Fitting a nanobody to a mixed surface on the GTPase EngC

A surface that mixes oily and charged groups poses a chemical problem: a binder must cover the nonpolar patches while giving a partner to each polar group it takes out of water. The site considered here, on the GTPase EngC from Catenulispora, is such a surface, formed from helices, strands and loops. The structures and binding effects that follow may be plausible, but all are computed and none is measured.

The target sequence, possibly one domain of the protein: MGSQRLRALGWTEGHEKAFAVLQEAAGADLIPALVTEAGDGGCTAESATGALRATYGPNLLLSMAADPLRRPLTEDWIAVRRWPDGRATAEAILSRRVTLMRQEPSR

The starting nanobody: QVQLVESGGGLVQAEGSLRLSCLVSGDTFDFFYMGWYRQAPGKQREFVARIGMTDYTTYADSVRGRFTISKDNSKKTLYLQMGSLQPEDTAVYYCRLQDDFTYWGQGTQVTVSS

A model of the two together, with the target as the first chain:
């Protein structure tokens, strides 16, 4: 049920390579998730074990402040940190289709 | 419930080979990362090798070309084939599995004599 779910959602080798780099650099275990709904304060995403709600972590917030196009969007894969109190934070976006080729949100 | 049992460690002379096994018990062998870490006396635990759910493998620079990670889904077993072993490879080797949670084995000792 776990990693088979991520493959069914579209997990690729490219995502795996990007995630490995983030995991290597992180001071905590990360999990991958696919964004299903995104808003200003956080997002809902699908992990290996089900849906989760994540707020935006500090590094992601800094990235979004520098460039608003770096906010998580629906169908982005993100790296999520889960905290002992049950909170989850989105730490990074793994990959995205090139935004300059697709600037309309309706796509 | 997931339980991990490492085996295959032991004493080997330099330039020798060992194969470590990590048998996974429980309902599933479906993790997005499976890997090996090691800890030498007085040092921090360090990454050795990882295999992901797409079978993409990653190795620490110190072991690349000498070690091979693999898995056998039907046996629910993760392997580390270690070749050209050197005294610097002496450590306790730990199996690590990850889905939304992380699972560690208790470790198996590898000792390489010169």
């Amino acid at each position: 049920m776990g990693s088979q779910r991520l493959r069914a959602l579209g997990w690729t080798e490219g995502h795996e390579k990007a995630f490995a780099v983030l995991q290597e650099a992180a001071g905590a275990d990360l999990i991958p998730a696919l964004v299903t709904e995104a808003g200003d304060g956080g997002c809902t995403a699908e992990s290996a074990t089900g849906a989760l709600r994540a707020t935006y972590g500090p590094n992601l917030l800094l990235s979004m402040a520098a460039d608003p196009l770096r906010r998580p969007l629906t169908e982005d894969w993100i790296a999520v940190r889960r905290w002992p109190d049950g909170r989850a934070t989105a730490e990074a976006i793994l990959s995205r289709r090139v935004t300059l080729m697709r600037q309309e949100p309706s796509r | 419930q997931v339980q991990l049992v490492e085996s295959g460690g032991g004493l080997v002379q330099a330039e020798g080979s060992l194969r470590l096994s990590c048998l996974v018990s429980g309902d599933t062998f479906d993790f997005f990362y499976m890997g090996w870490y090691r800890q030498a006396p007085g040092k921090q635990r360090e990454f050795v090798a990882r295999i992901g759910m797409t079978d993409y493998t990653t190795y620490a620079d110190s072991v690349r070309g000498r070690f091979t990670i693999s898995k056998d889904n039907s046996k629910k077993t993760l392997y580390l084939q270690m070749g050209s072993l050197q005294p610097e490879d002496t450590a306790v080797y730990y199996c690590r599995l990850q889905d939304d949670f992380t699972y560690w084995g208790q470790g198996t000792q590898v000792t390489v004599s010169s």

Residues are numbered sequentially along each chain, not by an antibody scheme. Each step makes one or more swaps in the template, the best design so far, and is judged against it.

The first step is F31->Y + D100->V. The binder's F31, in CDR1, grazes target S3, while D100, in CDR3, lies against target I31 and T49 and hydrogen bonds to S47 and T49. The predicted effect on binding is negative. The variant has no reliable modelled pose, so its contacts cannot be read. Valine cannot make aspartate's side-chain hydrogen bonds, a possible cause, though the swaps are not separated.

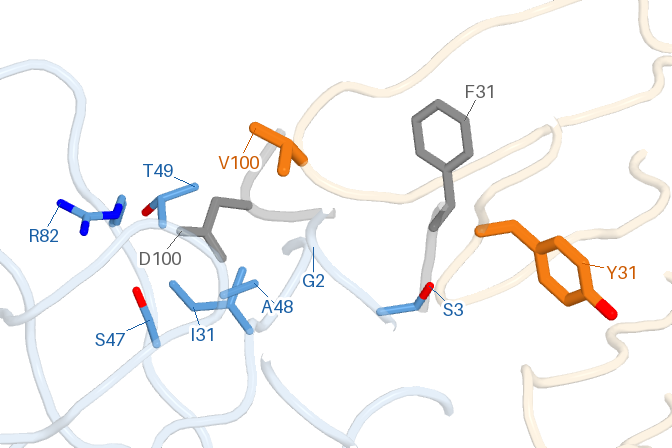
D100->V and F31->Y near target S3, I31, S47 and T49, with old side chains gray, new ones orange and target residues blue. The close-ups each come from a single predicted structure, whose polar contacts are dashed; the description keeps to bonds found in a majority of the models.

Next comes M53->D + Q98->Y. M53, in CDR2, rests on target S3, L6, R7 and W11, and Q98, in CDR3, hydrogen bonds to the backbone of target L30. The predicted interaction suffers greatly. Again no dependable pose emerges. A carboxylate beside leucine and tryptophan would be costly to bury, but the tyrosine may share the blame.

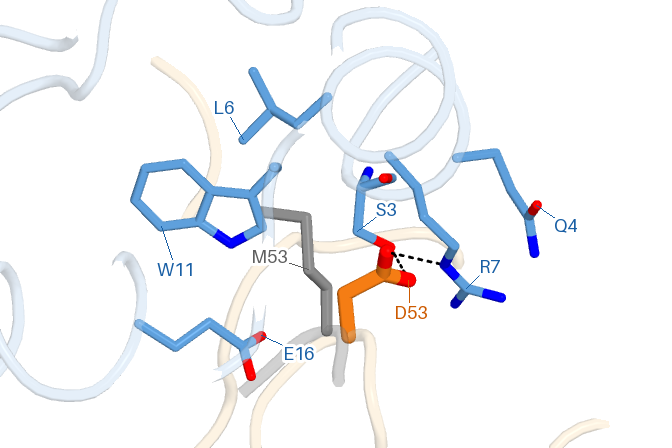
M53->D with target S3, L6, R7 and W11.

F101->Y adds a hydroxyl to a CDR3 ring that leans on target R82. The swap is expected to do essentially nothing to binding. The tyrosine only brushes R82, and the starting design remains the template.

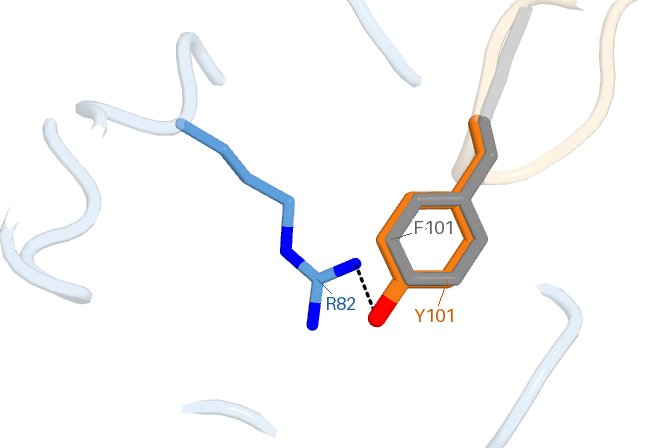
F101->Y beside target R82.

F31->Y + M53->L changes the ring that skims target S3 and the methionine lying on target S3, L6, R7 and W11. The computed call is a gain, and both swaps enter the template. Y31 remains marginal, whereas L53 keeps methionine's packing partners and adds target Q4. The backbone of binder F32 also gains a hydrogen bond to S3, although some hydrogen bonds elsewhere are lost. Leucine's nonpolar, less flexible chain may suit this patch, but neither swap is tested alone.

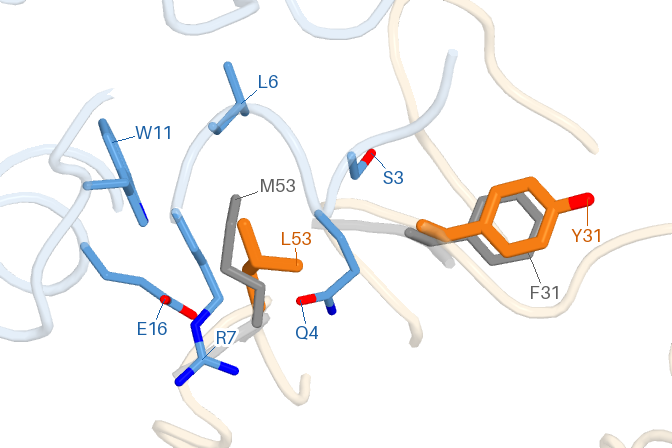
M53->L and F31->Y with target S3, Q4, L6, R7 and W11.

In Y33->F + F101->Y, the old CDR1 tyrosine contacts target F19 and the old CDR3 phenylalanine contacts target R82. The pair is predicted to be favorable for binding, and both are carried forward. F33 spreads across target E16, F19 and A20, Y101 stays on R82, and binder Q98 gains a hydrogen bond to target Q23. Since F101->Y was neutral earlier, removing the hydroxyl at 33 is the likelier cause, though that comparison used a different template.

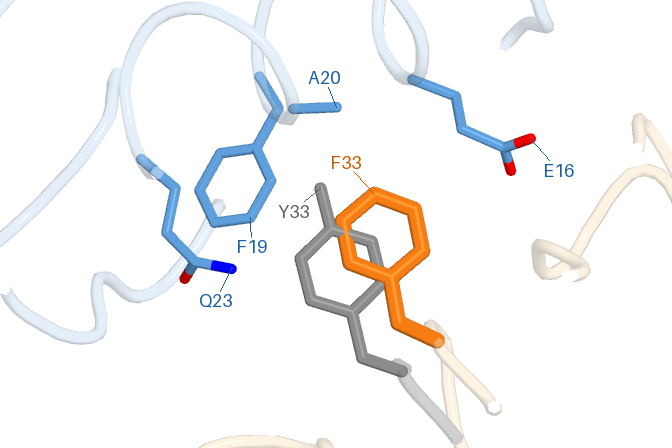
Y33->F with target E16, F19, A20 and Q23.

Y56->K + D100->S replaces a CDR2 ring lying on target E13 and K17, and the aspartate bonded to target S47 and T49. The modelled effect is strongly negative. K56 hardly reaches target E13 and E16, despite their opposite charge. S100 keeps hydrogen bonds to target T49 and R82 but loses S47 and the packing on I31 and T49. Either loss of coverage could be responsible.

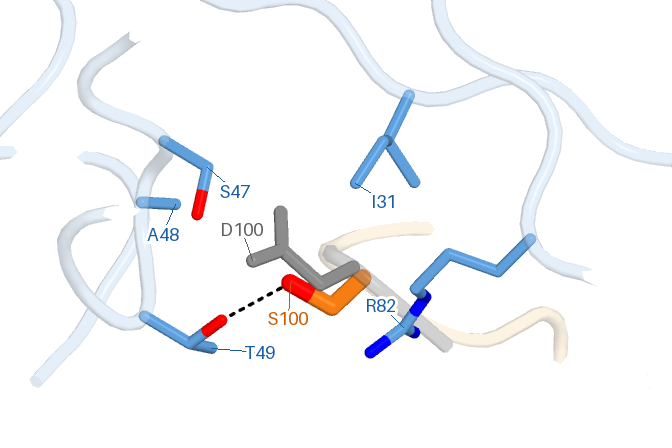
D100->S with target I31, S47, T49 and R82.

F33->W enlarges the binder ring that covers target E16, F19 and A20. The computed interaction suffers. Tryptophan keeps F19 and A20 but trades E16 for Q23, and binder Q98 loses its hydrogen bond to Q23. The larger ring probably intrudes on that neighboring contact.

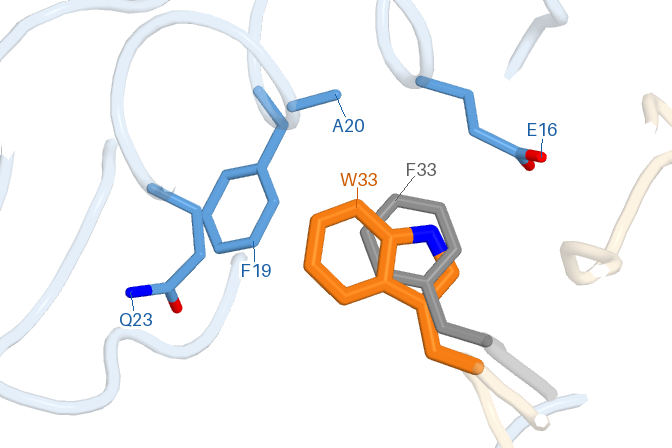
F33->W with target E16, F19, A20 and Q23.

F33->L puts a smaller, aliphatic chain in place of the same ring on target E16, F19 and A20. This is predicted to reduce binding. Leucine touches only F19. Together with the tryptophan result, this suggests that a phenyl ring is about the size needed to span this stretch of helix.

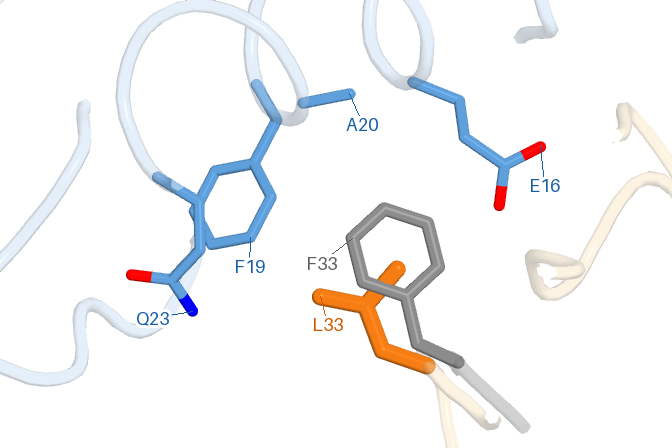
F33->L with target E16, F19, A20 and Q23.

L53->I moves a branch point in the side chain that contacts target S3, Q4, L6, R7 and W11. The predicted call is a large loss. Isoleucine no longer packs against Q4 or R7, binder D30 loses its hold on Q4, and binder F32 loses its backbone bond to S3. The two isomers are similarly oily, so shape is the likely issue: branching next to the backbone seems to disturb the fit of both loops.

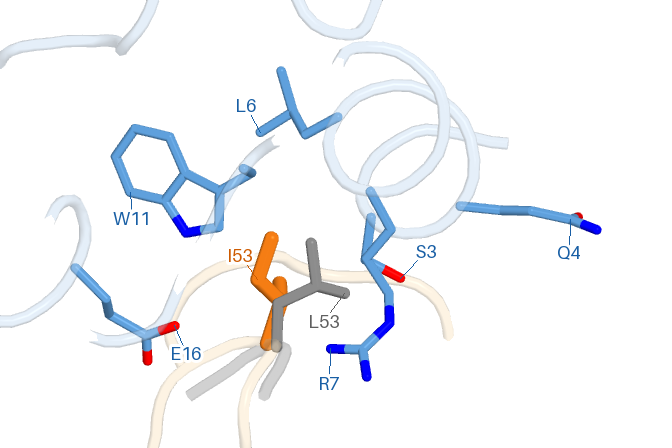
L53->I with target S3, Q4, L6, R7 and W11.

F33->V + L53->T shrinks both the ring on target E16, F19 and A20 and the leucine on the target's first helix. The combination is computed to be highly unfavorable. V33 makes no lasting contact. T53 hydrogen bonds to target S3 and R7 but leaves L6 and W11. The new polar bonds apparently cannot repay the packing lost at the two positions.

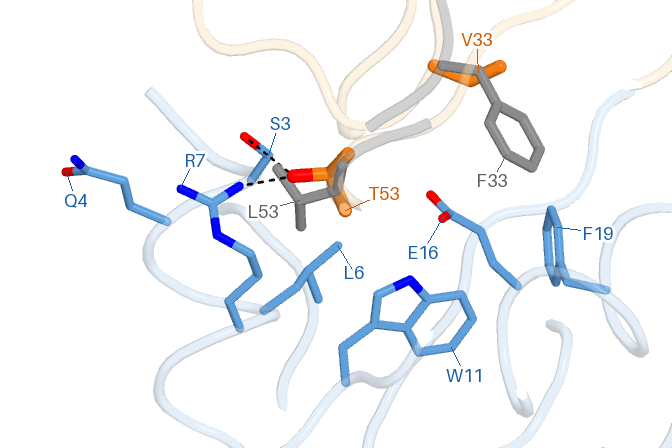
L53->T and F33->V with target S3, L6, R7, W11 and F19.

D100->E lengthens the binder acid that hydrogen bonds to target S47 and T49. Its predicted effect is sharply negative. Glutamate forms a salt bridge with target R82 but gives up the bonds to S47 and the T49 backbone. Farther away, binder D30, F32 and L53 each lose a contact near the target's N-terminus. In this template, the extra length may unsettle the wider fit.

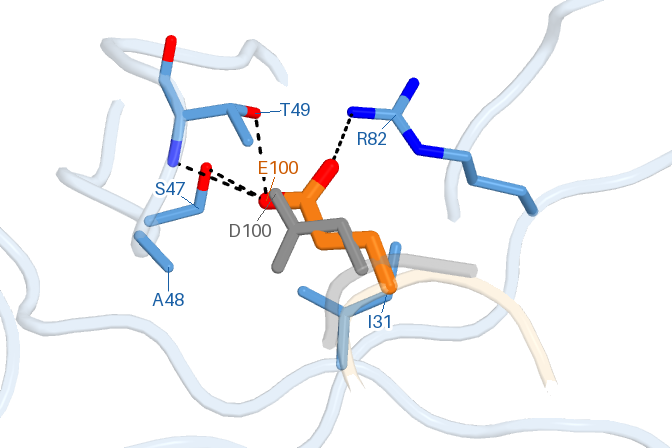
D100->E with target I31, S47, T49 and R82.

F32->L replaces a CDR1 ring that sits against target L6, F19 and P32. The modelled interaction benefits, and L32 joins the template. Leucine keeps F19, P32 and the backbone bond to target S3, and touches W11 instead of L6. A compact nonpolar chain may settle more easily among these rings, although the contacts alone do not explain the gain.

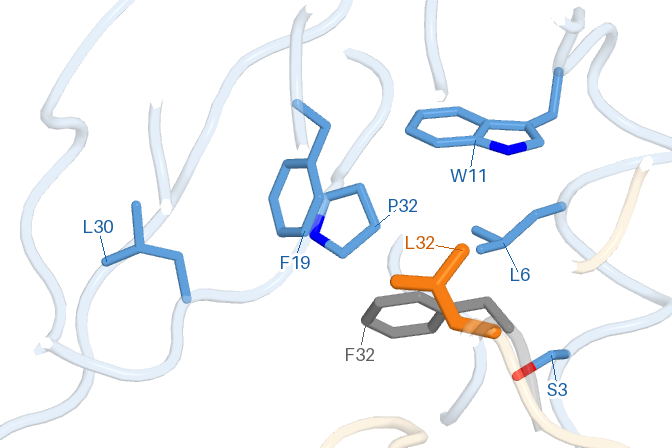
F32->L with target L6, W11, F19 and P32.

In D30->Q + D99->W, binder D30 lies along target G2, S3 and Q4 and bonds to the backbone of the latter two, while binder D99 scarcely meets S3. The variant is expected to reduce binding. W99 reaches target G2, S3 and A48, but Q30 loses Q4. Binder R96 also loses its salt bridge to target D29, and Q98 its bond to target L30. Aspartate is well suited to capping the exposed backbone amides at the start of a helix, so its removal may matter, as may the bulk of tryptophan.

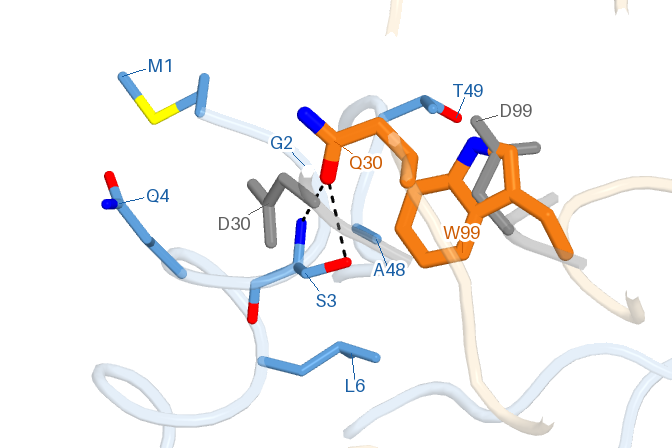
D30->Q and D99->W with target G2, S3, Q4 and A48.

D100->E is now made in the template containing L32, where the aspartate still bonds to target S47 and T49. The computed call is no change, so D100 stays. This time glutamate keeps S47 while forming the salt bridge to target R82, and the N-terminal contacts survive. Its cost appears to depend on the surrounding fit, and the salt bridge yields no net gain in either setting.

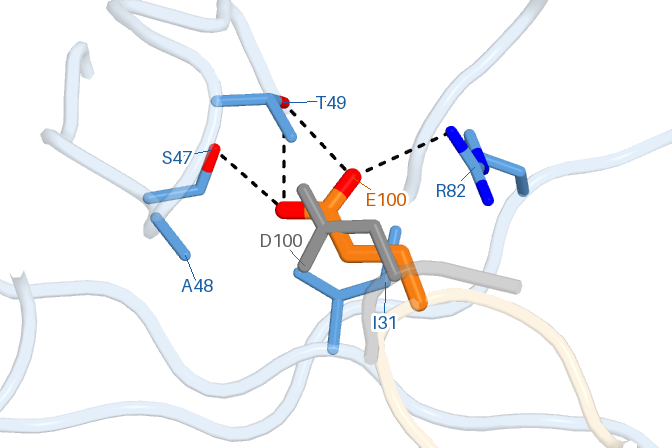
D100->E in the L32 template, with target I31, S47, T49 and R82.

T54->K changes a CDR2 residue that touches target T12, E13 and E16 and hydrogen bonds to E16 through both side chain and backbone. The swap is predicted to be very unfavorable. Lysine keeps the packing and adds target W11, but loses the side-chain bond to E16 and brings its charge close to target R7. Repulsion and the missing bond probably outweigh any attraction to the nearby glutamates.

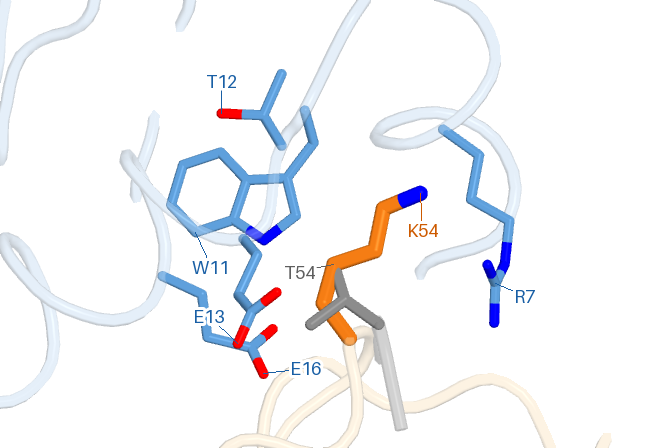
T54->K with target R7, W11, T12, E13 and E16.

L32->D + D99->N alters the leucine on target W11, F19 and P32 and the aspartate that grazes target S3. The modelled effect is severely negative. The pose shifts, and D32 leaves those three partners for target S3 and L6, while N99 makes only glancing contacts. Placing a charge in a nonpolar patch is the likely cause, though it is not isolated.

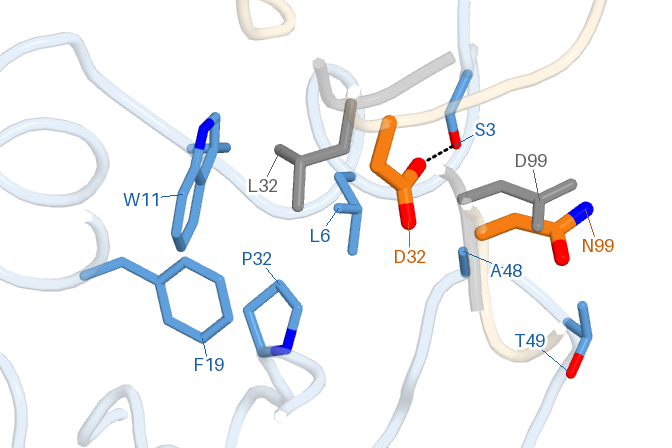
L32->D and D99->N with target S3, L6, W11, F19 and P32.

The best design overall carries F31->Y + F32->L + Y33->F + M53->L + F101->Y. It has a confidently modelled interface and is predicted to bind far better than the start.

Its sequence: QVQLVESGGGLVQAEGSLRLSCLVSGDTFDYLFMGWYRQAPGKQREFVARIGLTDYTTYADSVRGRFTISKDNSKKTLYLQMGSLQPEDTAVYYCRLQDDYTYWGQGTQVTVSS

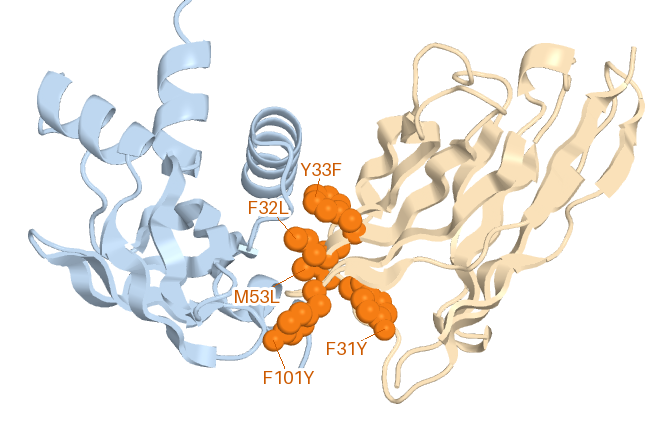
The final complex, with the target pale blue, the binder pale orange and side chains that differ from the start as orange spheres.

On this target, the predictions favor a closely fitted nonpolar center: binder leucine at 32 against target W11, F19 and P32, phenylalanine at 33 across E16, F19 and A20, and leucine at 53 along S3, Q4, L6 and R7. Around it they favor keeping short polar side chains, with binder D30 at the start of the target's first helix, T54 on target E16, and D100 on target S47 and T49. Binder Y56 covers target E13 and K17, an aromatic ring at 101 meets target R82, and binder R96, Q98 and T102 bond to target Q23, D29 and L30, though most of these are not tested singly.

The predictions disfavor a larger ring or a smaller chain at 33, branching next to the backbone at 53, and lysine at 54. Paired swaps also warn against acids at 32 or 53 and against removing the acid at 100. A new salt bridge or extra contact is not expected to help if it disturbs the fit already in place.